The target is a putative nickel-responsive regulator from bacteria.

Target sequence: MAEIARFGVSLDKDLLSEFDRKIAEEGYETRSKAVGDLLKEYVIEKEFASGGNVAGAVTILYDHHNRDLLSSLMDIQHDYHDSVISIQHIHLDHDNCLEILAVRGNGNSIKKLYSSLKTMKGVKHTSINITGTK

Starting binder sequence: SSEEEAKMDKKILNKLLKAADYVEKNRDDIIERKKNGNGEKVEKAIDYDLKQAKKYEQKFLEGGGFSDDDLQFIRQYYFDLLKLGS

Co-folded model of the target and the binder:
Amino acid sequence: MAEIARFGVSLDKDLLSEFDRKIAEEGYETRSKAVGDLLKEYVIEKEFASGGNVAGAVTILYDHHNRDLLSSLMDIQHDYHDSVISIQHIHLDHDNCLEILAVRGNGNSIKKLYSSLKTMKGVKHTSINITGTK
Amino acid sequence: SSEEEAKMDKKILNKLLKAADYVEKNRDDIIERKKNGNGEKVEKAIDYDLKQAKKYEQKFLEGGGFSDDDLQFIRQYYFDLLKLGS
Repeated sequence: MAEIARFGVSLDKDLLSEFDRKIAEEGYETRSKAVGDLLKEYVIEKEFASGGNVAGAVTILYDHHNRDLLSSLMDIQHDYHDSVISIQHIHLDHDNCLEILAVRGNGNSIKKLYSSLKTMKGVKHTSINITGTK
Repeated sequence: SSEEEAKMDKKILNKLLKAADYVEKNRDDIIERKKNGNGEKVEKAIDYDLKQAKKYEQKFLEGGGFSDDDLQFIRQYYFDLLKLGS
């Protein structure tokens, strides 16, 4: 079990009231949980930005009948296999494949993988979601 | 001949499909054998199949008589082999 720390803050009253209202609308029962989630999100973002160790998913949409694209994707798999945990291919319809790459490791390598996929000729759309490893 | 080459290509594909099925079902056993004194034989088998998957890709690009779905399957197997070899 993680150790718990406590701290106090002085905040603008109107800001805190607005925060409490918004987190209640989102379904948070406690301010502590909401603040903890925001702090975690901030730490993850900074870890990714600095090239630290992160995890996440990269998603691409493409036409799997494009032969040059499939060859390029195989080269990407070779070049980035240390950062890719697993790959899933899902046929959405005849002309559209959703591919999900689970990723872990060096944030800079994952950024390069994302950029390579995003700018690849024939890839219709790319997205990335990052989380922590702890 | 063209017919004999197509028949050989089909044999290669079928061997790769069987190997991929074996690897998927036996991943943990393969990793354990790699650690426990059969590492050389396992590495050699992985290297052979990596080379076969690349040859299959080359034949596909040259207009071989097999499907795009077969290449997607071979891409997955190639990735699985890279993970096992690292």

All structures here are computed, and every reported gain, loss or neutral effect is an estimate rather than a measurement.

What does D69E+K83N do in the binder's third helix? The pair is expected to hurt. In the parent, the best design so far, Asp69 only grazes the target's His64 and His91, while Lys83 hydrogen-bonds to the backbone of target His81 and Val84. Asparagine may be too short to reach those atoms, but the mutant cannot be placed reliably on the target, and neither mutation is tested alone.

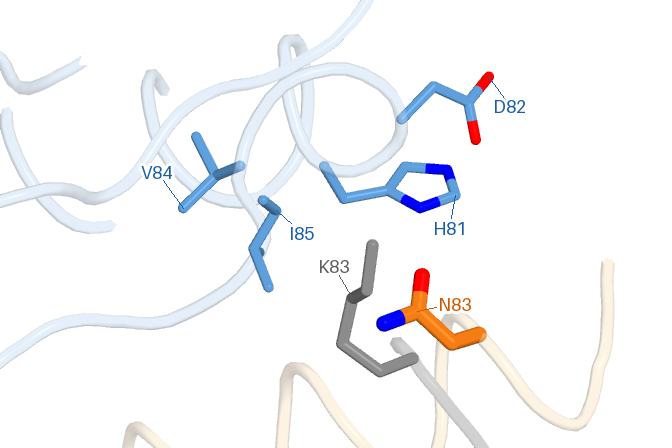
K83N near target His81, Asp82, Val84 and Ile85, with the old side chain gray, the new one orange and the target's residues blue. Throughout, dashed lines are the polar contacts of just the one model drawn; some don't hold up in repeat predictions, and the text doesn't count them.

How does Y78W, also in helix 3, fare? It is predicted to weaken binding. The parent's Tyr78 rests against target Met74 and His78, whereas the mutant has no dependable binding pose. Tryptophan's larger double ring may be too bulky for this spot.

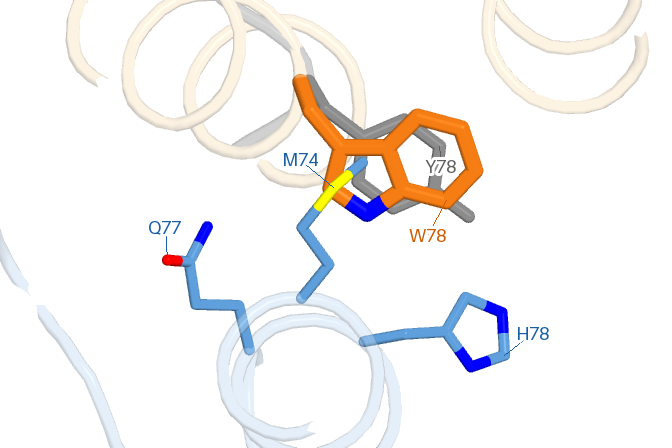
Y78W beside target Met74, Gln77 and His78.

What about L82Q+K83R, near the end of that helix? Weaker binding is predicted. Binder Leu82 packs against target His78 and His81, and glutamine puts a polar amide in place of that hydrophobic surface. Arginine keeps the charge of binder Lys83 but changes the shape of its hydrogen-bonding tip. With the mutant's placement uncertain, either could be responsible.

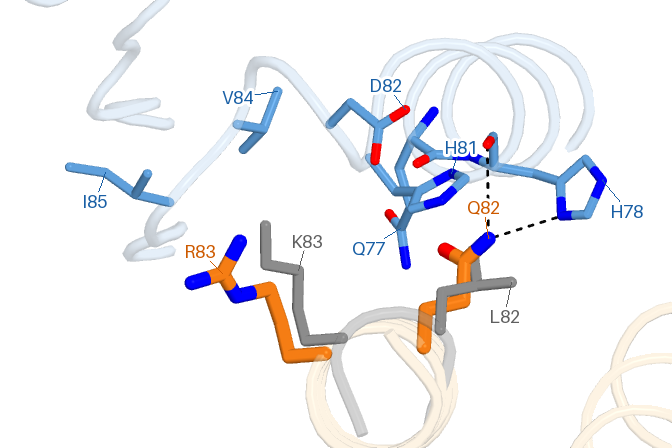
L82Q+K83R near target Gln77, His78, His81, Asp82, Val84 and Ile85.

What happens with K54Q+L82V, in helices 2 and 3? This mutant is expected to bind less well. Glutamine lacks the charge for binder Lys54's salt bridge with target Asp75, and valine has less reach than Leu82 toward target His78 and His81. Both are plausible costs, though no trustworthy pose emerges to separate them.

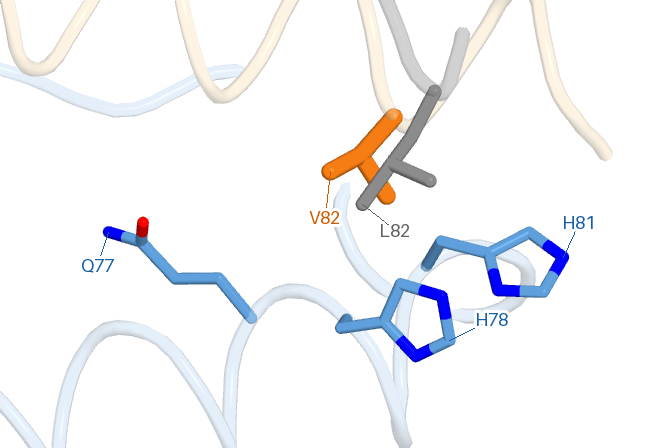
L82V beside target Gln77, His78 and His81.

How does the binder respond to G63Q+R75E? The combination is expected to hurt. Gly63, in helix 2, only brushes target Arg67. Arg75, in helix 3, hydrogen-bonds to target Tyr62, Gln77 and His89, packs against Leu73 and Met74, and forms a salt bridge with Glu99. The mutant's pose is unresolved, but a negative charge facing target Glu99 is the likelier culprit.

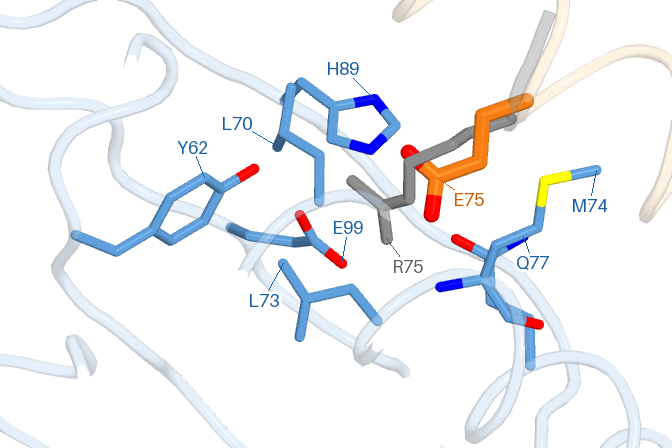
R75E laid onto the parent's pose, among target Tyr62, Leu70, Leu73, Met74, Gln77, His89 and Glu99.

What does G63P do on its own? No real change in binding is predicted. Proline gives up the glycine's faint contact with target Arg67, while binder Phe66 and Leu71 pick up contacts with that arginine and binder Tyr78 hydrogen-bonds to target His78. The end of helix 2 seems to tolerate a rigid residue, but the parent stays.

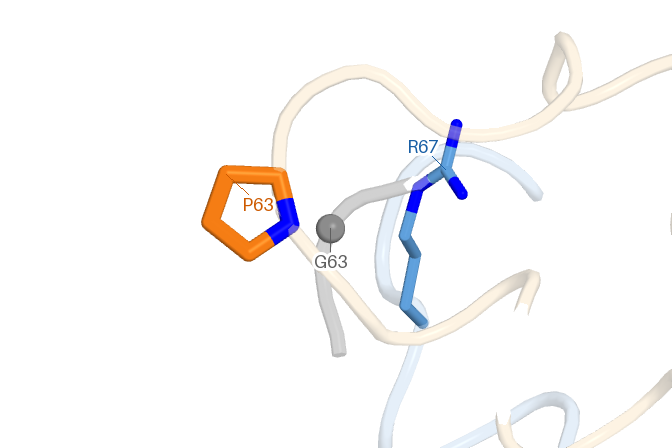
G63P near target Arg67.

What is the effect of L61Y, in helix 2? The prediction is weaker binding. Leu61 lies against target Arg67 and Ser71, and a long, rigid tyrosine may not fit the same space. That remains a guess, since the mutant has no reliable pose.

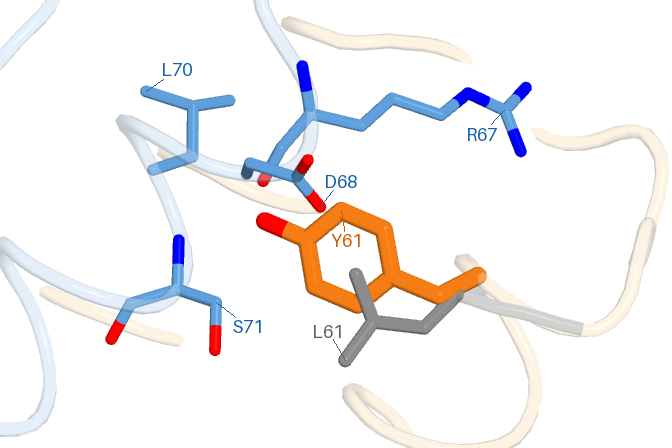
L61Y laid onto the parent's pose, beside target Arg67, Asp68, Leu70 and Ser71.

Does G64A+Q72M make a difference? It is expected to be neutral. In the loop before helix 3, alanine skims target Arg67 just as glycine does. Binder Met72 exchanges glutamine's hydrogen bond to target Tyr62 for packing against His89, and binder Tyr78 gains a hydrogen bond to target His78. These changes may roughly cancel.

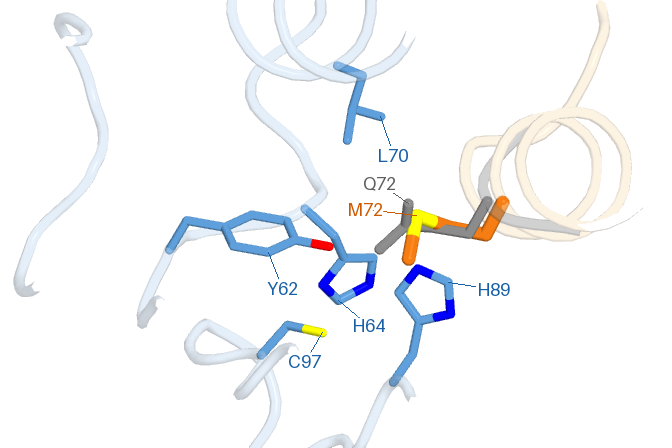
Q72M among target Tyr62, His64, Leu70, His89 and Cys97.

What comes of E5R+D49L, in helices 1 and 2? Together they are predicted to strengthen binding, and the mutant becomes the parent. Neither position holds a steady contact with the target, before or after. Elsewhere, binder Phe66 gains a backbone hydrogen bond to target Arg67, and binder Leu71 packs against that arginine. Removing the acidic side chains may act through charge or helix packing, but the contacts do not show how, or which mutation matters.

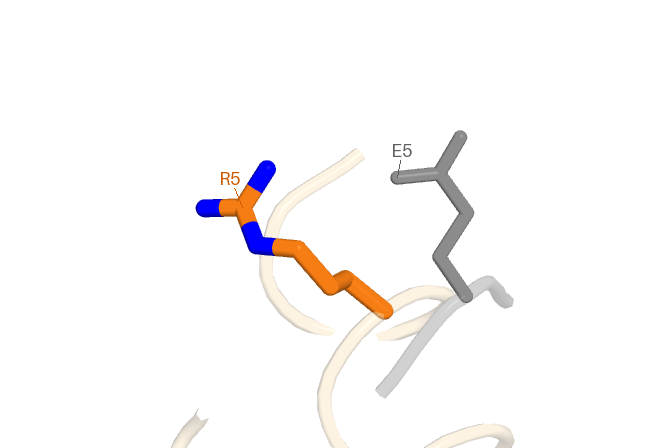
E5R, with no target residue close enough to be drawn.

How does this parent take Y78Q? Predicted binding is about the same. Glutamine gives up the ring's packing on target Met74 and His78 and only grazes Gln77. Binder Gln72, Arg75 and Phe79 gain packing, while Lys54, Glu57 and Leu61 in helix 2 lose contacts. Position 78 apparently does not need an aromatic ring.

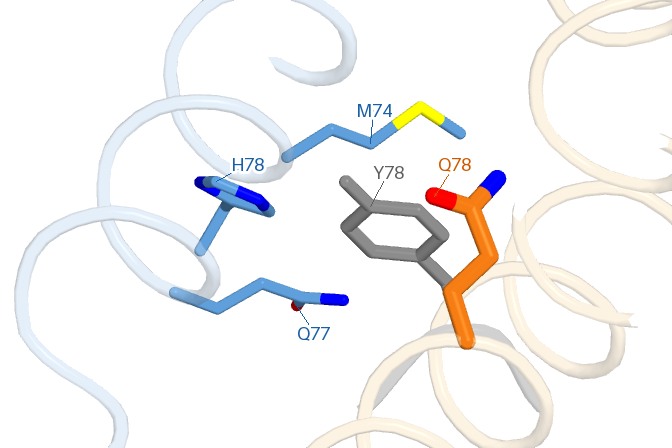
Y78Q beside target Met74, Gln77 and His78.

What follows from E57K+D69E? The pair is expected neither to help nor to hurt. Binder Lys57 loses glutamate's hydrogen bond to target Ser71 but packs against Ser71 and Met74. It also forms a salt bridge with target Asp75 as binder Lys54 loses its own, so one lysine seems to replace another. Binder Glu69 makes no steady contact.

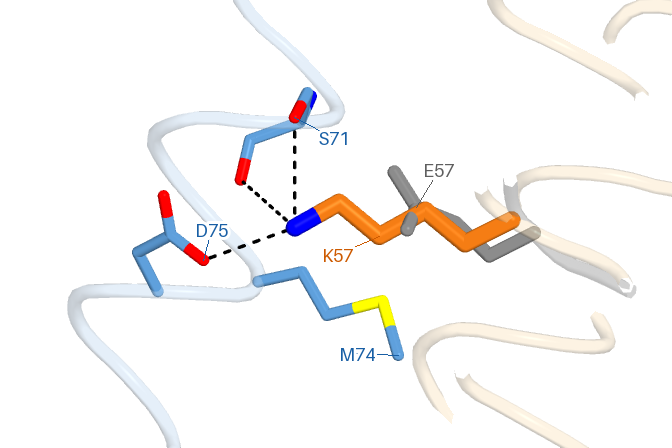
E57K near target Ser71, Met74 and Asp75.

What does G65T do in the loop before helix 3? It is predicted to strengthen binding greatly, and is carried into the new parent. Neither glycine nor threonine contacts the target steadily, yet the interface shifts. In helix 1, Met8 now packs against target Arg67 and Asp68, and Arg5 approaches Arg67 despite their like charges. In helix 2, Lys54 loses its salt bridge and Glu57 its contacts with target Ser71 and Met74. Threonine allows fewer backbone shapes than glycine, so it may favor an arrangement that presents helix 1.

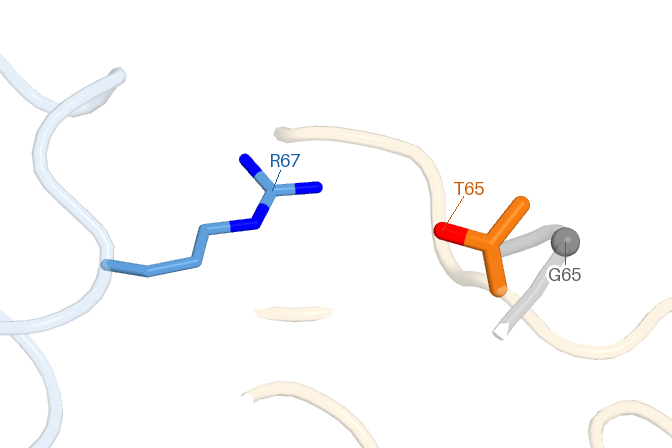
G65T near target Arg67.

How does L82Y fare in this setting? It is expected to hurt. Binder Leu82 now packs against target Gln77 and His78. Tyrosine packs against His78 and His81 instead and adds a hydrogen bond to His78, but binder Arg75 loses its backbone hydrogen bond to target Gln77. The larger ring may displace helix 3 enough to outweigh its new bond.

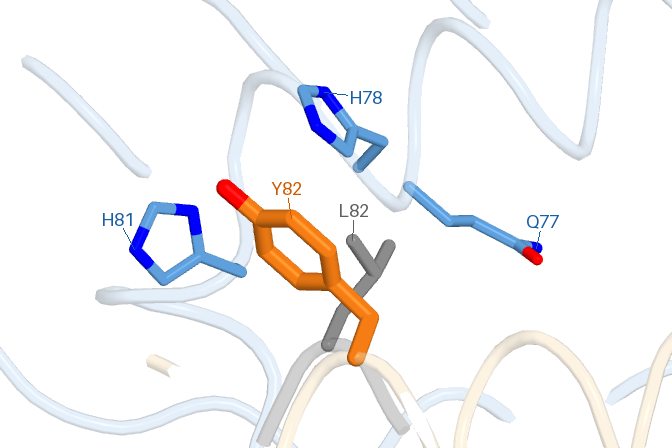
L82Y beside target Gln77, His78 and His81.

Does G39P, in helix 2, change anything? The predicted effect is negligible. Neither residue has a lasting contact with the target, and the rest of the interface is unchanged. Proline often disrupts helices, but this position appears to accept it.

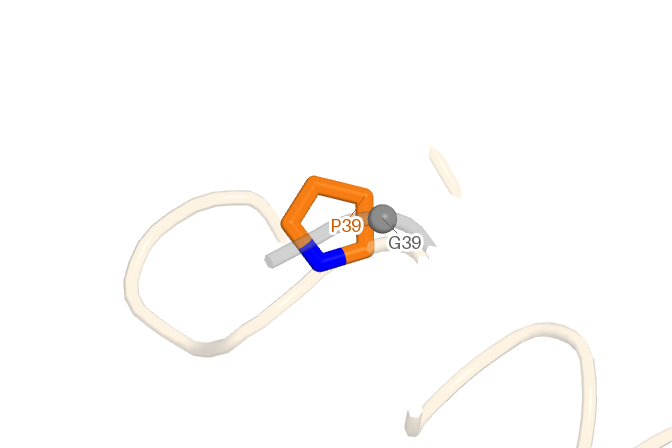
G39P, with no target residue near enough to be drawn.

What about K44R+Y78Q? Binding is predicted to hold level. Binder position 44, in helix 2, stays out of the interface. The parent's Tyr78 packs against target Met74 and Gln77, while glutamine keeps the Met74 packing and hydrogen-bonds to that residue's backbone and to Gln77. Polar bonds, with added packing from binder Asp9, Phe79 and Leu82, may make up for the ring.

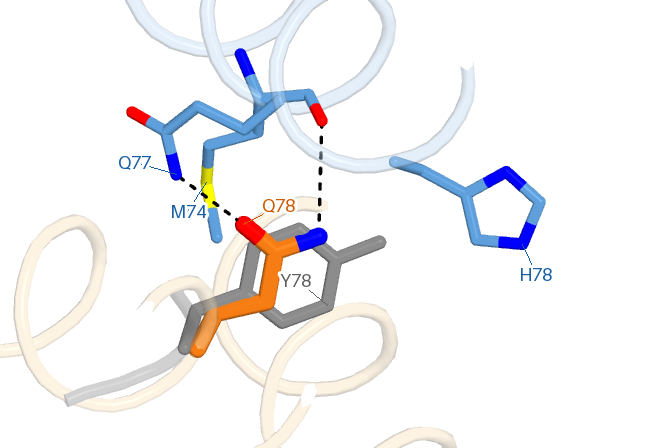
Y78Q, from K44R+Y78Q, with target Met74, Gln77 and His78.

And how does Y48F+Y78Q compare with the parent? No appreciable gain or loss is expected. Binder position 48, in helix 2, makes no steady target contact with or without its hydroxyl. Gln78 again hydrogen-bonds to target Gln77 and the Met74 backbone, while binder Leu82 moves from target Gln77 to His81. Glutamine looks like an even trade for tyrosine, and is not kept.

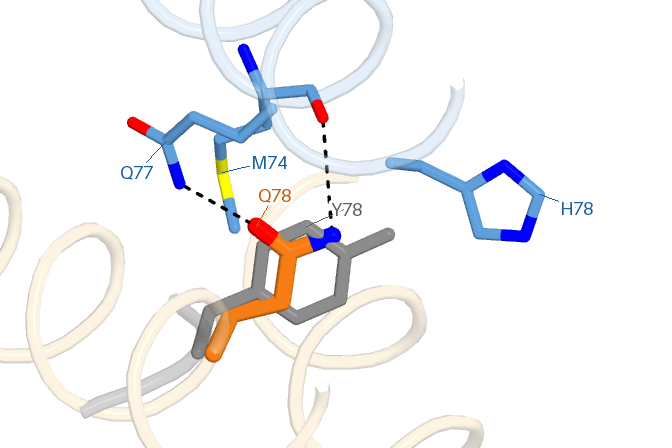
Y78Q, from Y48F+Y78Q, with target Met74, Gln77 and His78.

What happens with I12K+D68T, in helices 1 and 3? Much weaker binding is predicted. Binder Ile12 packs against target Ser71 and Met74, but lysine makes no steady contact, and nearby Met8 also loses its hold. Binder Thr68 still packs against target His64 and His65 and hydrogen-bonds to the His64 backbone, but lacks aspartate's hydrogen bond to His65 and salt bridge with Arg67. Lost hydrophobic packing and lost charge pairing could both contribute.

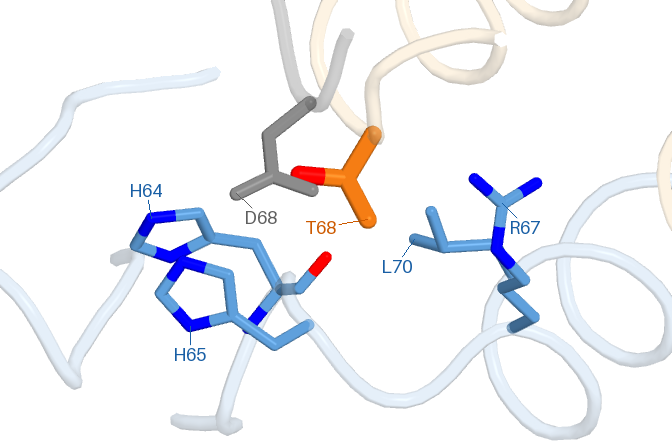
D68T among target His64, His65, Arg67 and Leu70.

How does helix 3 take F79D+L82H? This pair is expected to hurt badly. Binder Phe79 covers target Val84, Ile85, Ser86 and Ile87, whereas aspartate keeps only Ile87 of these and hydrogen-bonds to Gln77 and His89. Binder His82 retains leucine's contact with target His78 but not Gln77, and binder Gln72 and Arg75 lose their hydrogen bonds to target Tyr62. Putting a charge on a largely hydrophobic patch is probably costly, though the histidine may share the blame.

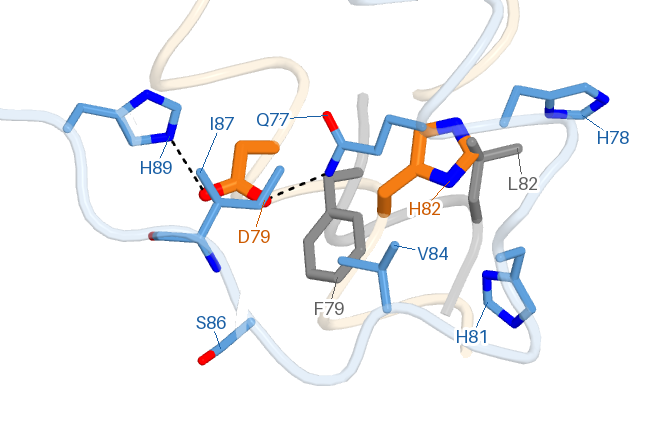
F79D+L82H among target Gln77, His78, His81, Val84, Ser86, Ile87 and His89.

What is the effect of F66H+R75K? Predicted binding scarcely moves, and the parent stays. In the binder's loop, His66 keeps the backbone hydrogen bond to target Arg67, which need not depend on the side chain. Binder Lys75 loses arginine's hydrogen bonds to target Tyr62 and His89, but keeps the Glu99 salt bridge, the bonds to Gln77 and the packing on Leu73 and Met74. A long, positive side chain appears to be enough.

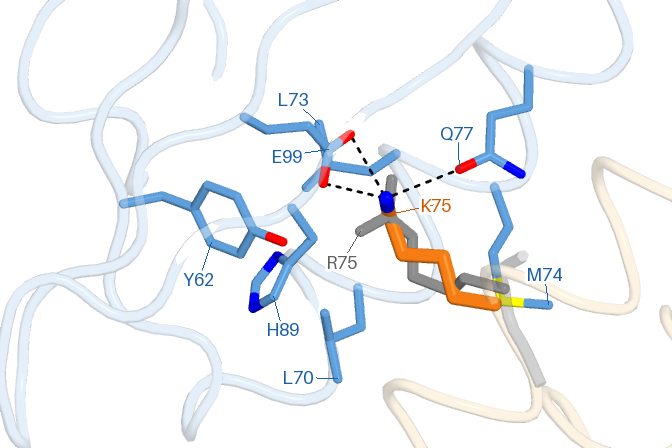
R75K among target Tyr62, Leu70, Leu73, Met74, Gln77, His89 and Glu99.

The best design overall carries E5R+D49L+G65T. It has a confidently modelled interface and is predicted to bind far more strongly than the starting binder.

Final binder sequence: SSEERAKMDKKILNKLLKAADYVEKNRDDIIERKKNGNGEKVEKAIDYLLKQAKKYEQKFLEGGTFSDDDLQFIRQYYFDLLKLGS

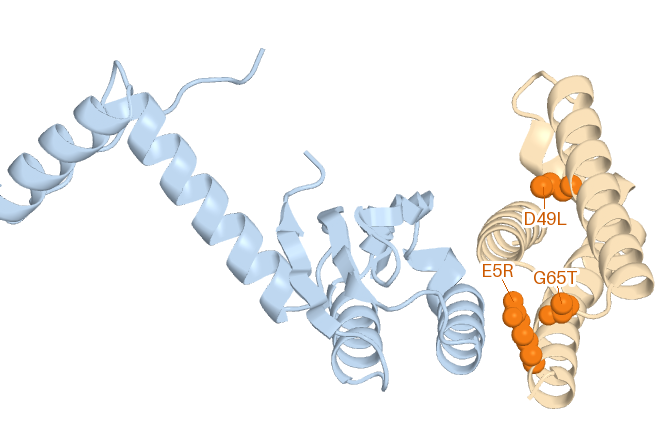
The final complex, with the target pale blue, the binder pale orange and the side chains that differ from the start as orange spheres.

Against this target, the predictions favor an interface carried by the binder's helix 3. Position 75 suits arginine or lysine, reaching target Gln77 and Glu99. Phe79 supplies a hydrophobic ring for the target's Val84 to Ile87, Leu82 fits against target Gln77 and His78, and position 78 accepts tyrosine or glutamine. Asp68 pairs with target Arg67, and Lys83 reaches the backbone of target His81 and Val84. The case for binder positions 68, 75, 79 and 83 rests on paired mutations, so their individual weights are uncertain.

The predictions also favor support from helix 1, with hydrophobic Met8 against target Arg67 and Asp68, and Ile12 against Ser71 and Met74. Binder Asp9 and Lys15 add salt bridges to target Arg67 and Asp75, respectively. Threonine at binder position 65 and the Arg5 and Leu49 pair are expected to help, probably indirectly.

The clearest things to avoid in the binder are tryptophan at 78, tyrosine at 82 and, in the starting arrangement, tyrosine at 61. Less certainly, the predictions disfavor acidic residues at 75 or 79, lysine at 12, losing the charge at 68, and any of the tested replacements for Leu82 or Lys83.